# Fitting a nanobody to ureidoglycolate lyase

An aspartate on one strand of ureidoglycolate lyase from *Rhizobium etli* draws a cluster of nanobody arginines around it. It lies in a patch of acidic and hydrophobic side chains, which the binder meets with its loops CDR1, CDR2 and CDR3.

Target sequence: MPEFLDIRPLTRSAFAPFGEVIEADPASMRLINGGTTERFHALAAAEAAGEGARVIINLFRGQPRSFPYDVDMMERHPFGSQSFSPISGRPFLVVVSEDEGGRPGKPQVFFARGDQGVNYRRNVWHHPLMALGQTSDFLVVDRDGLGNNLEEFFFETPFVIKEPAP

Starting nanobody: EVQLVESGGGLVQPGRSLTLSCAASGFTSRLRNMGWYRQAPGKQRELVALIYREFTHYADSVKGRFTISRDNAKNSIYLQMNSLRPEDTALYYCAKLPGGGEIDLTSEAAYWGQGTQVTVSS

Predicted starting complex, target first:
Amino acid sequence: MPEFLDIRPLTRSAFAPFGEVIEADPASMRLINGGTTERFHALAAAEAAGEGARVIINLFRGQPRSFPYDVDMMERHPFGSQSFSPISGRPFLVVVSEDEGGRPGKPQVFFARGDQGVNYRRNVWHHPLMALGQTSDFLVVDRDGLGNNLEEFFFETPFVIKEPAP
Amino acid sequence: EVQLVESGGGLVQPGRSLTLSCAASGFTSRLRNMGWYRQAPGKQRELVALIYREFTHYADSVKGRFTISRDNAKNSIYLQMNSLRPEDTALYYCAKLPGGGEIDLTSEAAYWGQGTQVTVSS
């Protein structure tokens, strides 16, 4: 019998072991530009380590995933953080694991609203981008540089995500 | 240990068809991200076709003529090549691709087979 993963709402407190939620957090607000602009300051800090590293900005165009979905692997980026902010304003799934002795633990699944992004801190286990419903664009801030910035782990038995409720 | 073994290459006349096969061994998971690449003499290896779960991608030069497919029960992937042209002459490689990450799949892969030669000439 496959092990099913529950989908939880994305919140800052629940996501804290993995990174930051990019959203309009009132606690971070600074009023600037003569009072015309609310700046939600320092929601995350991009990390880029290693020789020749720099922070770069990308657009990812992700196709929607089919359900039920097998989470058969996790990946992590030893040298950089990676953020995803939905430009299309549509929800997506965020799949992360805590590190257990150099391997990913049981994945946790978060439902991100279209007004929420995430930042995976450096070396956090996550599953690749999971757009929902239709092709969606994401602003992605991550690392360019030398060295191997990809580590993968394949589960012997995949975990299963059922279709999210409408 | 992962092994990828291509077969089905040969000499064919222009306009004919071939089916390439790639048998995979040493994998404990389903074949998910696989591809076919080719290298003509004196040229860099180039992407021909990719398959990722239910999604496929083809190089413009082969779109409409080539079809990638997968048989998980046989642990194999295939490349159906129709309407072959002399410019399709190359050593064709089966490749295992990473599950995600930063690797540019238009030019790179995680594991390579030894290749099978396809020669299209009259």
């Amino acid at each position: 019998m496959p092990e099913f993963l529950d989908i939880r709402p994305l919140t800052r407190s629940a996501f804290a072991p993995f990174g930051e939620v990019i959203e309009a957090d009132p606690a971070s607000m600074r009023l600037i530009n003569g009072g015309t602009t609310e700046r939600f300051h320092a929601l995350a800090a991009a990390e880029a380590a290693g020789e020749g590293a720099r922070v770069i900005i990308n657009l990812f165009r992700g196709q929607p995933r089919s359900f039920p979905y097998d989470v058969d692997m996790m990946e992590r980026h030893p040298f950089g953080s990676q953020s995803f902010s939905p430009i299309s304003g549509r929800p997506f799934l965020v799949v992360v694991s805590e590190d257990e002795g150099g391997r990913p633990g049981k994945p946790q699944v978060f439902f991100a609203r279209g007004d929420q992004g995430v930042n995976y801190r450096r070396n956090v286990w996550h599953h690749p981008l999971m757009a929902l419903g239709q092709t969606s664009d994401f602003l992605v801030v991550d690392r360019d540089g030398l060295g191997n910035n990809l580590e993968e782990f394949f589960f012997e038995t995949p975990f299963v995500i059922k279709e999210p409720a409408p | 240990e992962v092994q990828l073994v291509e077969s089905g290459g040969g000499l064919v006349q222009p306009g004919r068809s071939l089916t390439l096969s790639c048998a995979a061994s040493g994998f404990t998971s389903r074949l998910r991200n696989m591809g076919w690449y080719r290298q003509a003499p004196g040229k860099q290896r180039e992407l021909v076709a990719l398959i990722y779960r239910e999604f496929t991608h083809y190089a413009d030069s082969v779109k409409g003529r080539f079809t990638i497919s997968r048989d998980n029960a046989k642990n194999s992937i295939y490349l159906q090549m129709n309407s072959l042209r002399p410019e399709d002459t190359a050593l064709y490689y089966c490749a295992k691709l990473p599950g995600g990450g930063e690797i540019d799949l238009t030019s790179e892969a995680a594991y390579w087979g030894q290749g099978t030669q396809v020669t299209v000439s009259s």

All structures and outcomes here come from a prediction model's scoring, not from an assay. Residues are numbered sequentially along each chain, and each trial modifies, and is compared with, the best design so far.

## Trial 1

With p.Pro98Phe/p.Glu102Asp in CDR3, predicted affinity rises, and both substitutions stay. Pro98 only grazes target Glu152, whereas phenylalanine rests against it and Leu150, plausibly burying more surface. Binder residue 102 trades a hydrogen bond to target Asn149 for one to Gln82, but nears the similarly charged Asp142. Binder Tyr52 also gains a hydrogen bond to target Arg65.

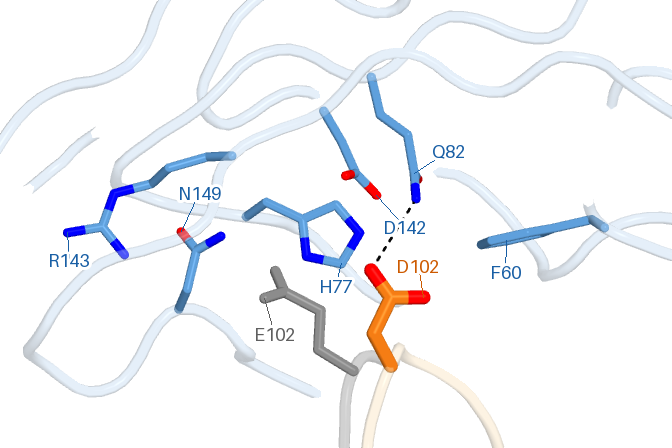
The p.Glu102Asp site, old side chain gray and new orange, with target residues including Gln82, Asp142 and Asn149 in blue. In every panel, a dashed line is a polar contact in that particular model; the description keeps to bonds found in a majority of the models.

## Trial 2

The pair p.Ser29Phe/p.Gly100Tyr sends computed binding sharply down. Beforehand, CDR1's Ser29 brushes target Phe154 and Phe155, while CDR3's Gly100 hydrogen-bonds through its backbone to target Glu152. The variant has no reliable pose, so contacts cannot explain the loss.

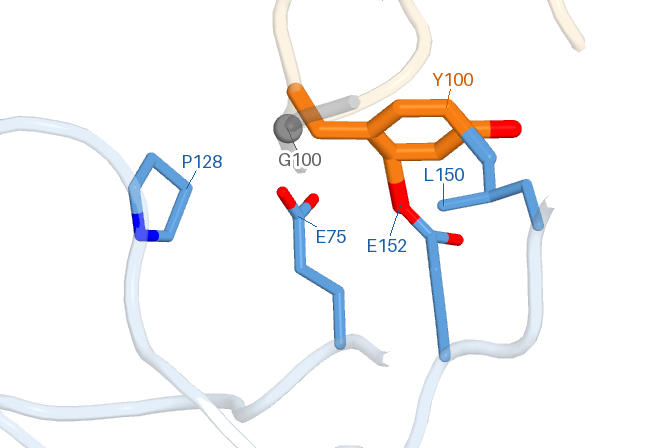
Substitution p.Gly100Tyr beside target Glu75, Pro128, Leu150 and Glu152.

## Trial 3

After p.Leu31His/p.Gly99Val, the modelled interaction gets stronger, and both carry forward. In CDR1, Leu31 has no steady partner, but histidine packs against target Asp70 and hydrogen-bonds to it. In CDR3, valine keeps the backbone bond to target Glu152 and adds hydrophobic contact with Met73 and Phe154. These gains apparently outweigh binder Arg32 leaving its salt bridges with target Asp70 and Asp72 to lie against Phe154.

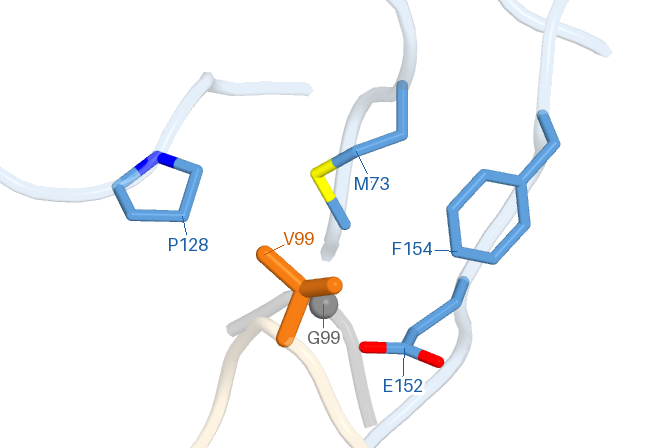
Substitution p.Gly99Val with target Met73, Pro128, Glu152 and Phe154.

## Trial 4

For p.His31Asn/p.Arg53Asn, predicted affinity is lower. CDR2's Arg53 lies against target Tyr69, hydrogen-bonds to it and to Asp70's backbone, and pairs with Asp72. Short, neutral asparagine keeps none of this, while binder Asn31 scarcely reaches Asp70. Either loss could matter.

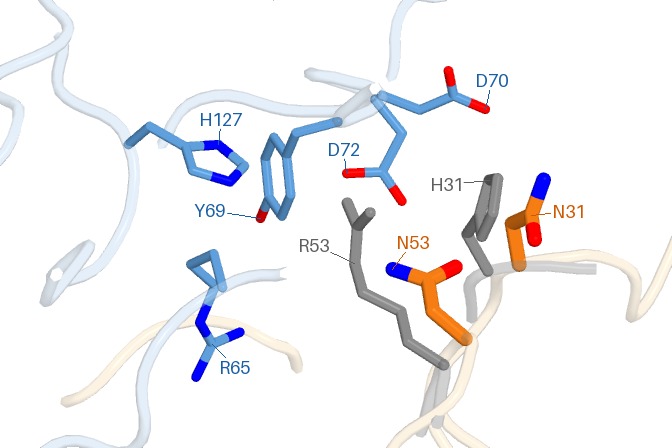
Substitutions p.His31Asn/p.Arg53Asn near target Tyr69, Asp70 and Asp72.

## Trial 5

Introducing p.Arg32Lys/p.Glu54Leu makes computed binding go down. Lysine preserves the charge but loses arginine's contact with target Phe154. In CDR2, leucine's nonpolar side chain cannot reproduce glutamate's hydrogen bond to target Ser66.

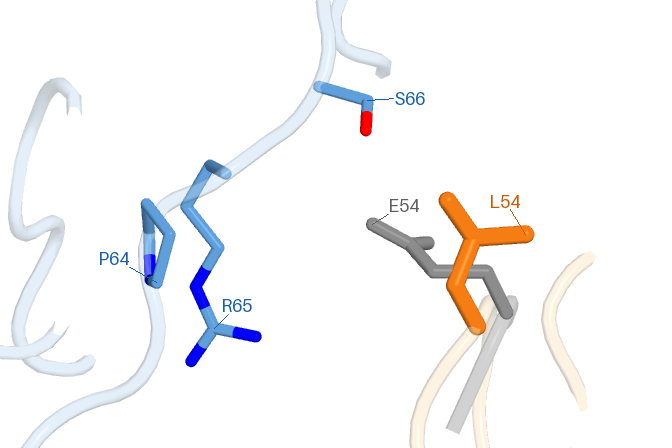
Substitution p.Glu54Leu beside target Pro64, Arg65 and Ser66.

## Trial 6

The CDR2 variant p.Arg53Phe/p.Glu54Asn is far inferior by the score. Phenylalanine lies against target Asp70 and Asp72 but offers no countercharge, and asparagine loses the bond to Ser66. The pose shifts, and binder Arg30's salt bridge to Asp70 disappears too.

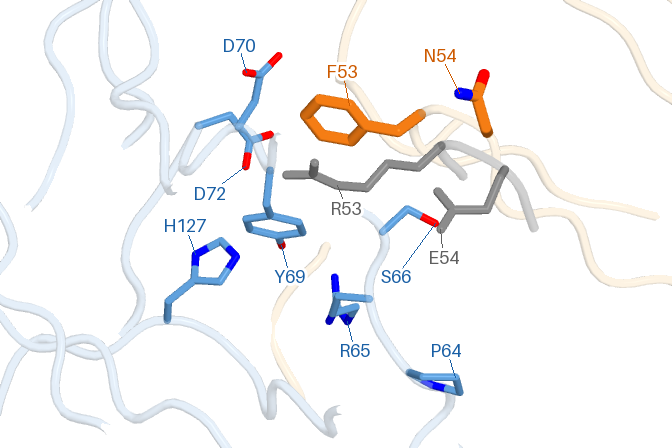
Substitutions p.Arg53Phe/p.Glu54Asn with target Ser66, Tyr69, Asp70 and Asp72.

## Trial 7

With p.His31Leu/p.Gly100Ser, predicted affinity falls steeply. Leucine gives up histidine's hold on target Asp70, although binder Arg32 recovers its salt bridges. Serine hydrogen-bonds to target Glu75 and touches Leu150, but binder Gly101 loses its backbone bond to Glu75, and binder Phe98 leaves Glu152. New contacts evidently need not add up to a better interface.

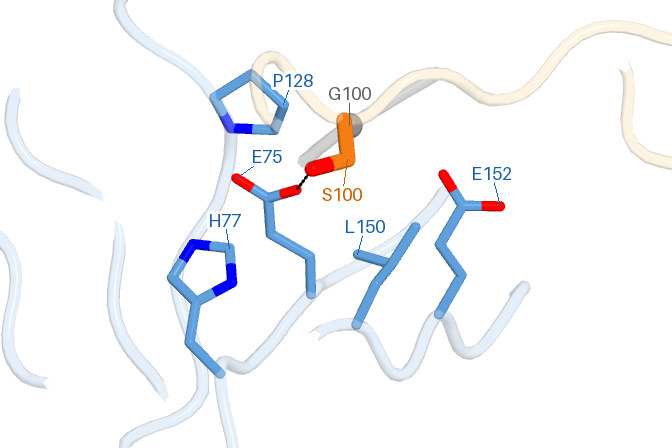
Substitution p.Gly100Ser among target Glu75, Leu150 and Glu152.

## Trial 8

The combination p.Arg30Tyr/p.Phe98Tyr leaves computed binding about level and is not kept. Binder Tyr98 covers target Leu150 and Glu152 as phenylalanine does, suggesting that either ring serves. In CDR1, Tyr30 forfeits the salt bridge to target Asp70, which therefore looks dispensable.

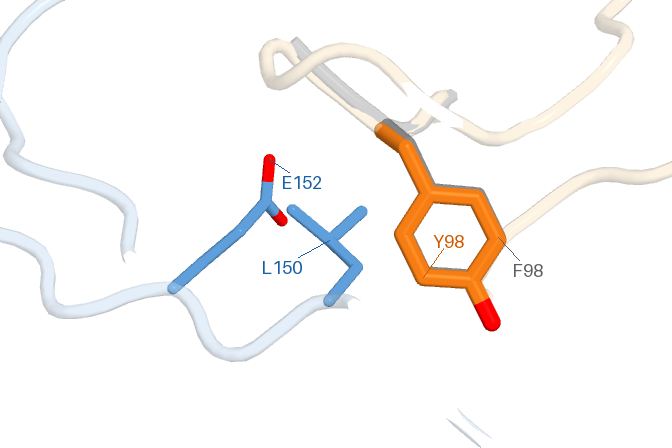
Substitution p.Phe98Tyr against target Leu150 and Glu152.

## Trial 9

Under p.Arg53Phe/p.Gly100Arg, the modelled interaction gets much weaker. The binder loses the arginine that pairs with target Asp72 and gains a long side chain where glycine meets Glu152. No dependable pose emerges to tell these effects apart.

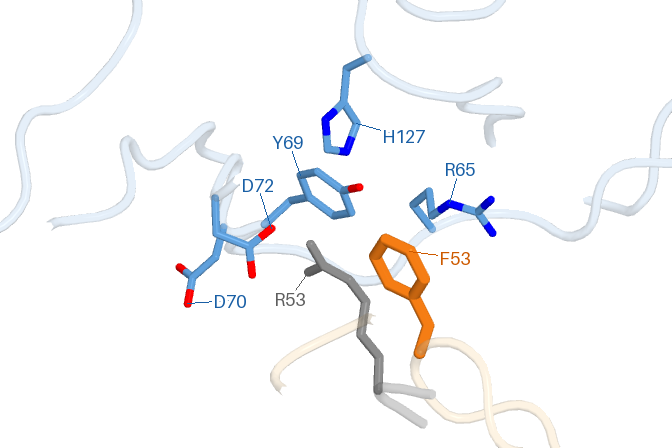
Substitution p.Arg53Phe near target Tyr69, Asp70 and Asp72.

## Trial 10

With p.Phe55Val/p.Val99Ala, predicted affinity falls. In CDR2, Val55 still touches target Gln63 but lacks the ring's contact with Arg65. Binder Ala99 retains contact with target Met73, Phe154 and Glu152. Both side chains shrink, so they probably bury less surface.

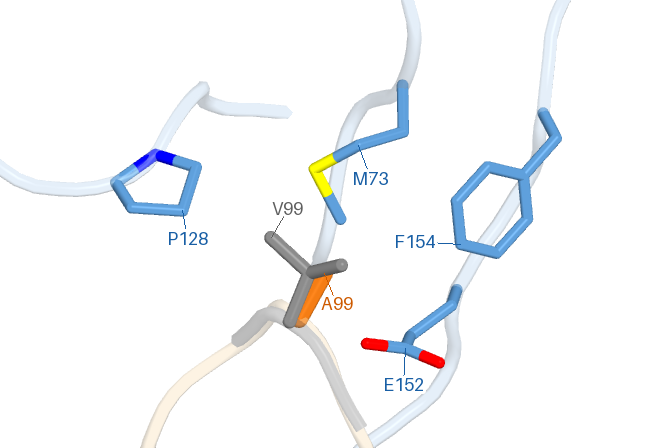
Substitution p.Val99Ala beside target Met73, Glu152 and Phe154.

## Trial 11

Next, p.Arg32Trp/p.Gly100Asn proves far inferior by the score. The original residues touch target Phe154 and Glu152 respectively, but the variant cannot be placed with confidence. Crowding at binder position 100 is one possible cause.

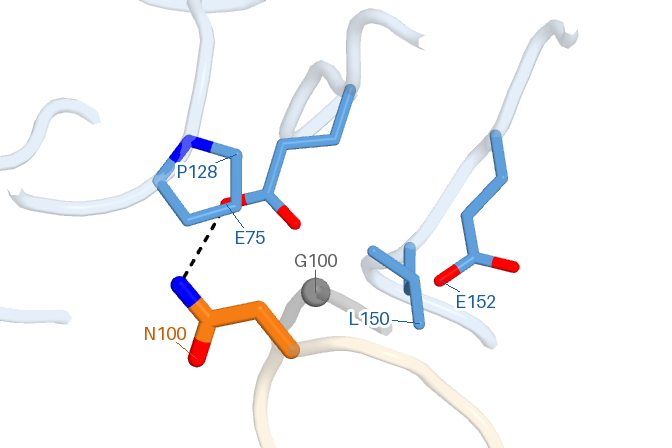
Substitution p.Gly100Asn with target Glu75, Pro128, Leu150 and Glu152.

## Trial 12

After p.Arg30Tyr/p.Arg32Phe, predicted affinity is essentially unchanged, and the best design so far stands. Tyrosine replaces the salt bridge with packing against target Asp70 and Pro158, while phenylalanine loses Phe154 and finds no steady partner. Neither CDR1 arginine seems essential here.

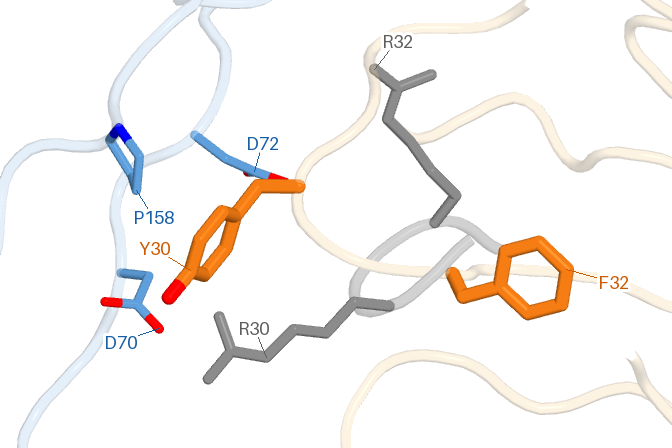
Substitutions p.Arg30Tyr/p.Arg32Phe near target Asp70, Asp72 and Pro158, with the old binder overlaid on the new pose.

## Trial 13

For p.Tyr52Thr/p.Gly100Ser, computed binding goes far down, leaving no trustworthy pose. CDR2's Tyr52 only skims target Arg65 and Tyr69. Suspicion falls on binder Gly100, since each replacement has accompanied a large loss, though never as a lone substitution.

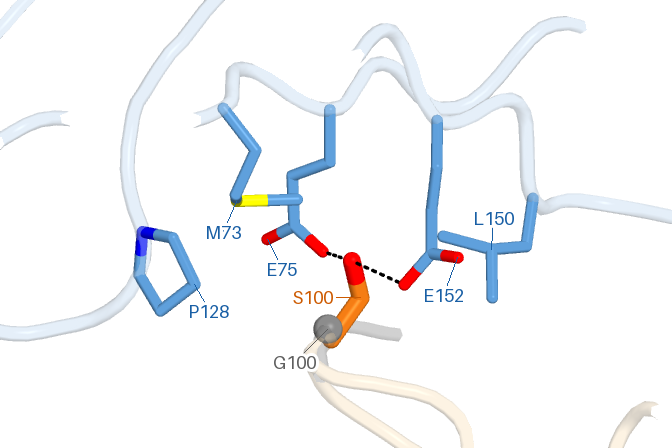
Substitution p.Gly100Ser beside target Met73, Glu75, Leu150 and Glu152.

## Trial 14

With p.Leu97Val/p.Asp102Phe in CDR3, predicted affinity is higher, making this the best design so far. Neither new side chain steadily touches the target, and some contacts vanish, including binder Val99's with target Phe154 and binder Gly101's with target Glu75. Removing a negative charge near target Asp142 may help, but the contacts do not otherwise explain the gain.

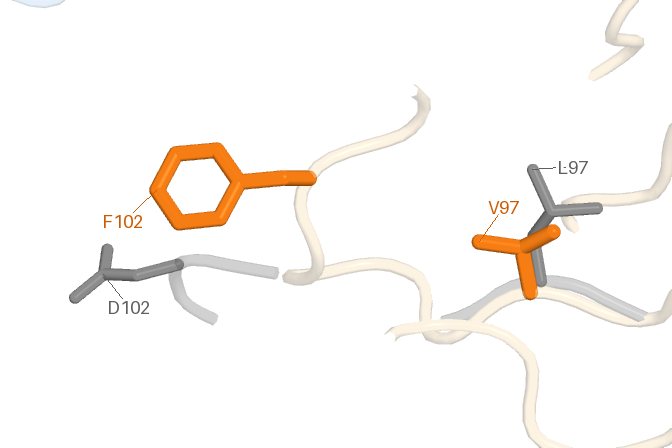
Substitutions p.Leu97Val/p.Asp102Phe, with the old binder overlaid on the new pose and no target residue close enough to draw.

## Trial 15

The pair p.Arg53Leu/p.Val99Asn makes the modelled interaction much weaker. It removes the positive charge facing target Asp72 and puts a polar group where valine meets Met73. Both look chemically mismatched, though there is no credible pose to check.

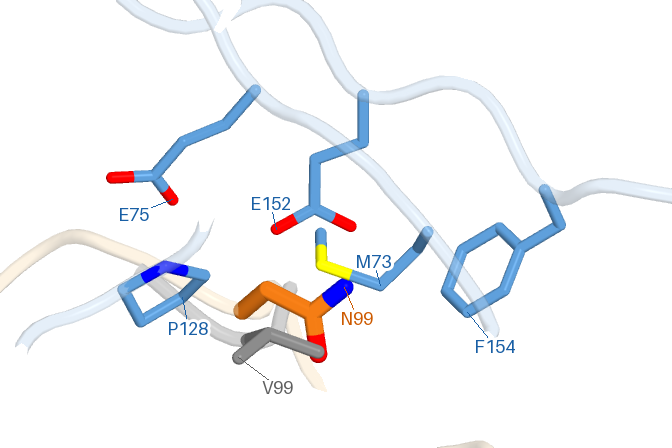
Substitution p.Val99Asn near target Met73, Glu152 and Phe154, with the variant overlaid on the earlier pose.

## Trial 16

Following p.Arg30His/p.Gly101Gln, predicted affinity is much lower. Histidine loses the salt bridge to target Asp70. Where glycine only grazes target Leu150, glutamine reaches Phe60, Glu75, His77 and Gln82, yet binder Arg32 and Phe98 lose packing. Because Arg30 is replaceable in other trials, the glutamine may be straining CDR3, but this remains uncertain.

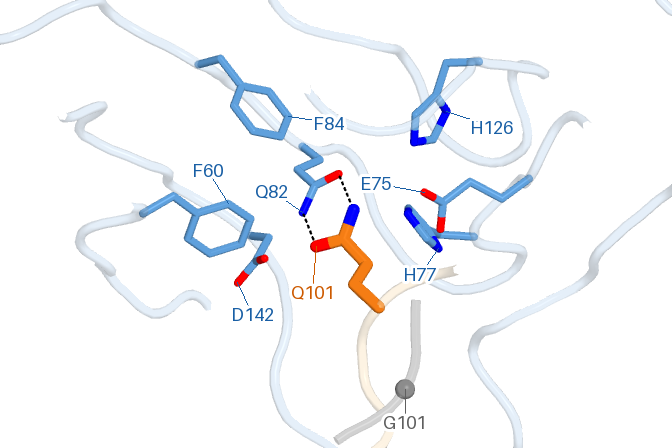
Substitution p.Gly101Gln among target Phe60, Glu75, His77 and Gln82.

## Trial 17

With p.Arg53Tyr/p.Lys96Arg, computed binding goes down heavily, and no reliable pose results. CDR3's Lys96 hardly meets target Phe154, so losing Arg53's network with target Tyr69, Asp70 and Asp72 seems the likelier cause.

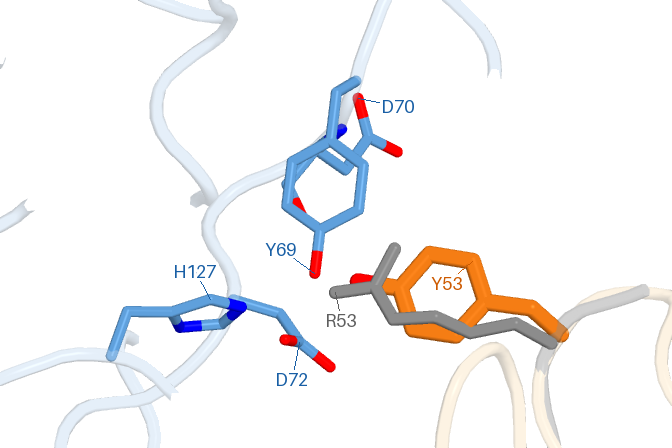
Substitution p.Arg53Tyr near target Tyr69, Asp70 and Asp72, with the variant overlaid on the earlier pose.

## What this target wants

The overall best design comes from trial 14 and carries p.Leu31His/p.Leu97Val/p.Pro98Phe/p.Gly99Val/p.Glu102Phe. Its predicted affinity is far higher than the starting nanobody's, and its interface is modelled with moderate confidence.

Final sequence: EVQLVESGGGLVQPGRSLTLSCAASGFTSRHRNMGWYRQAPGKQRELVALIYREFTHYADSVKGRFTISRDNAKNSIYLQMNSLRPEDTALYYCAKVFVGGFIDLTSEAAYWGQGTQVTVSS

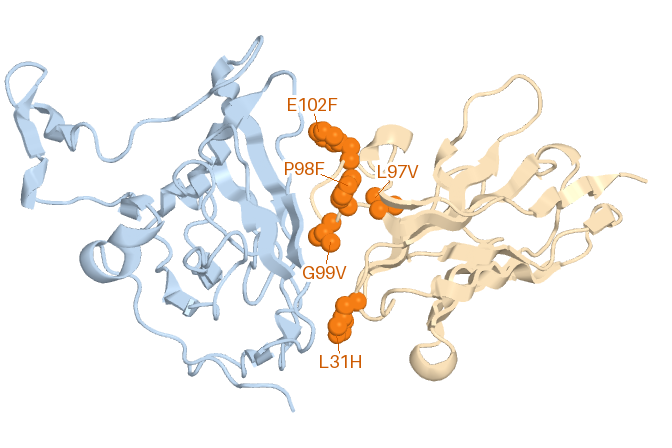
The final complex, target pale blue and binder pale orange, with side chains that differ from the start as orange spheres.

Substitutions came in pairs, so preferences at single positions are inferences. Along target Tyr69, Asp70 and Asp72, the predictions favor positive charge and hydrogen bonding, supplied by binder Arg53 and His31. Beside them, they favor Glu54 as a partner for target Ser66 and the Phe55 ring against target Gln63. Binder positions 30 and 32 tolerate some aromatic replacements.

In CDR3, the predictions favor an aromatic ring at 98 over target Leu150 and Glu152, valine at 99 against Met73, and glycines at 100 and 101. The backbone at 99 and 100 supplies hydrogen bonds to Glu152. At 102, phenylalanine is preferred to aspartate, at least alongside Val97.

The changes to avoid are replacing binder Arg53, shrinking the hydrophobic side chains at 55 and 99 together, and adding side chains at 100 or 101, even when they make new contacts.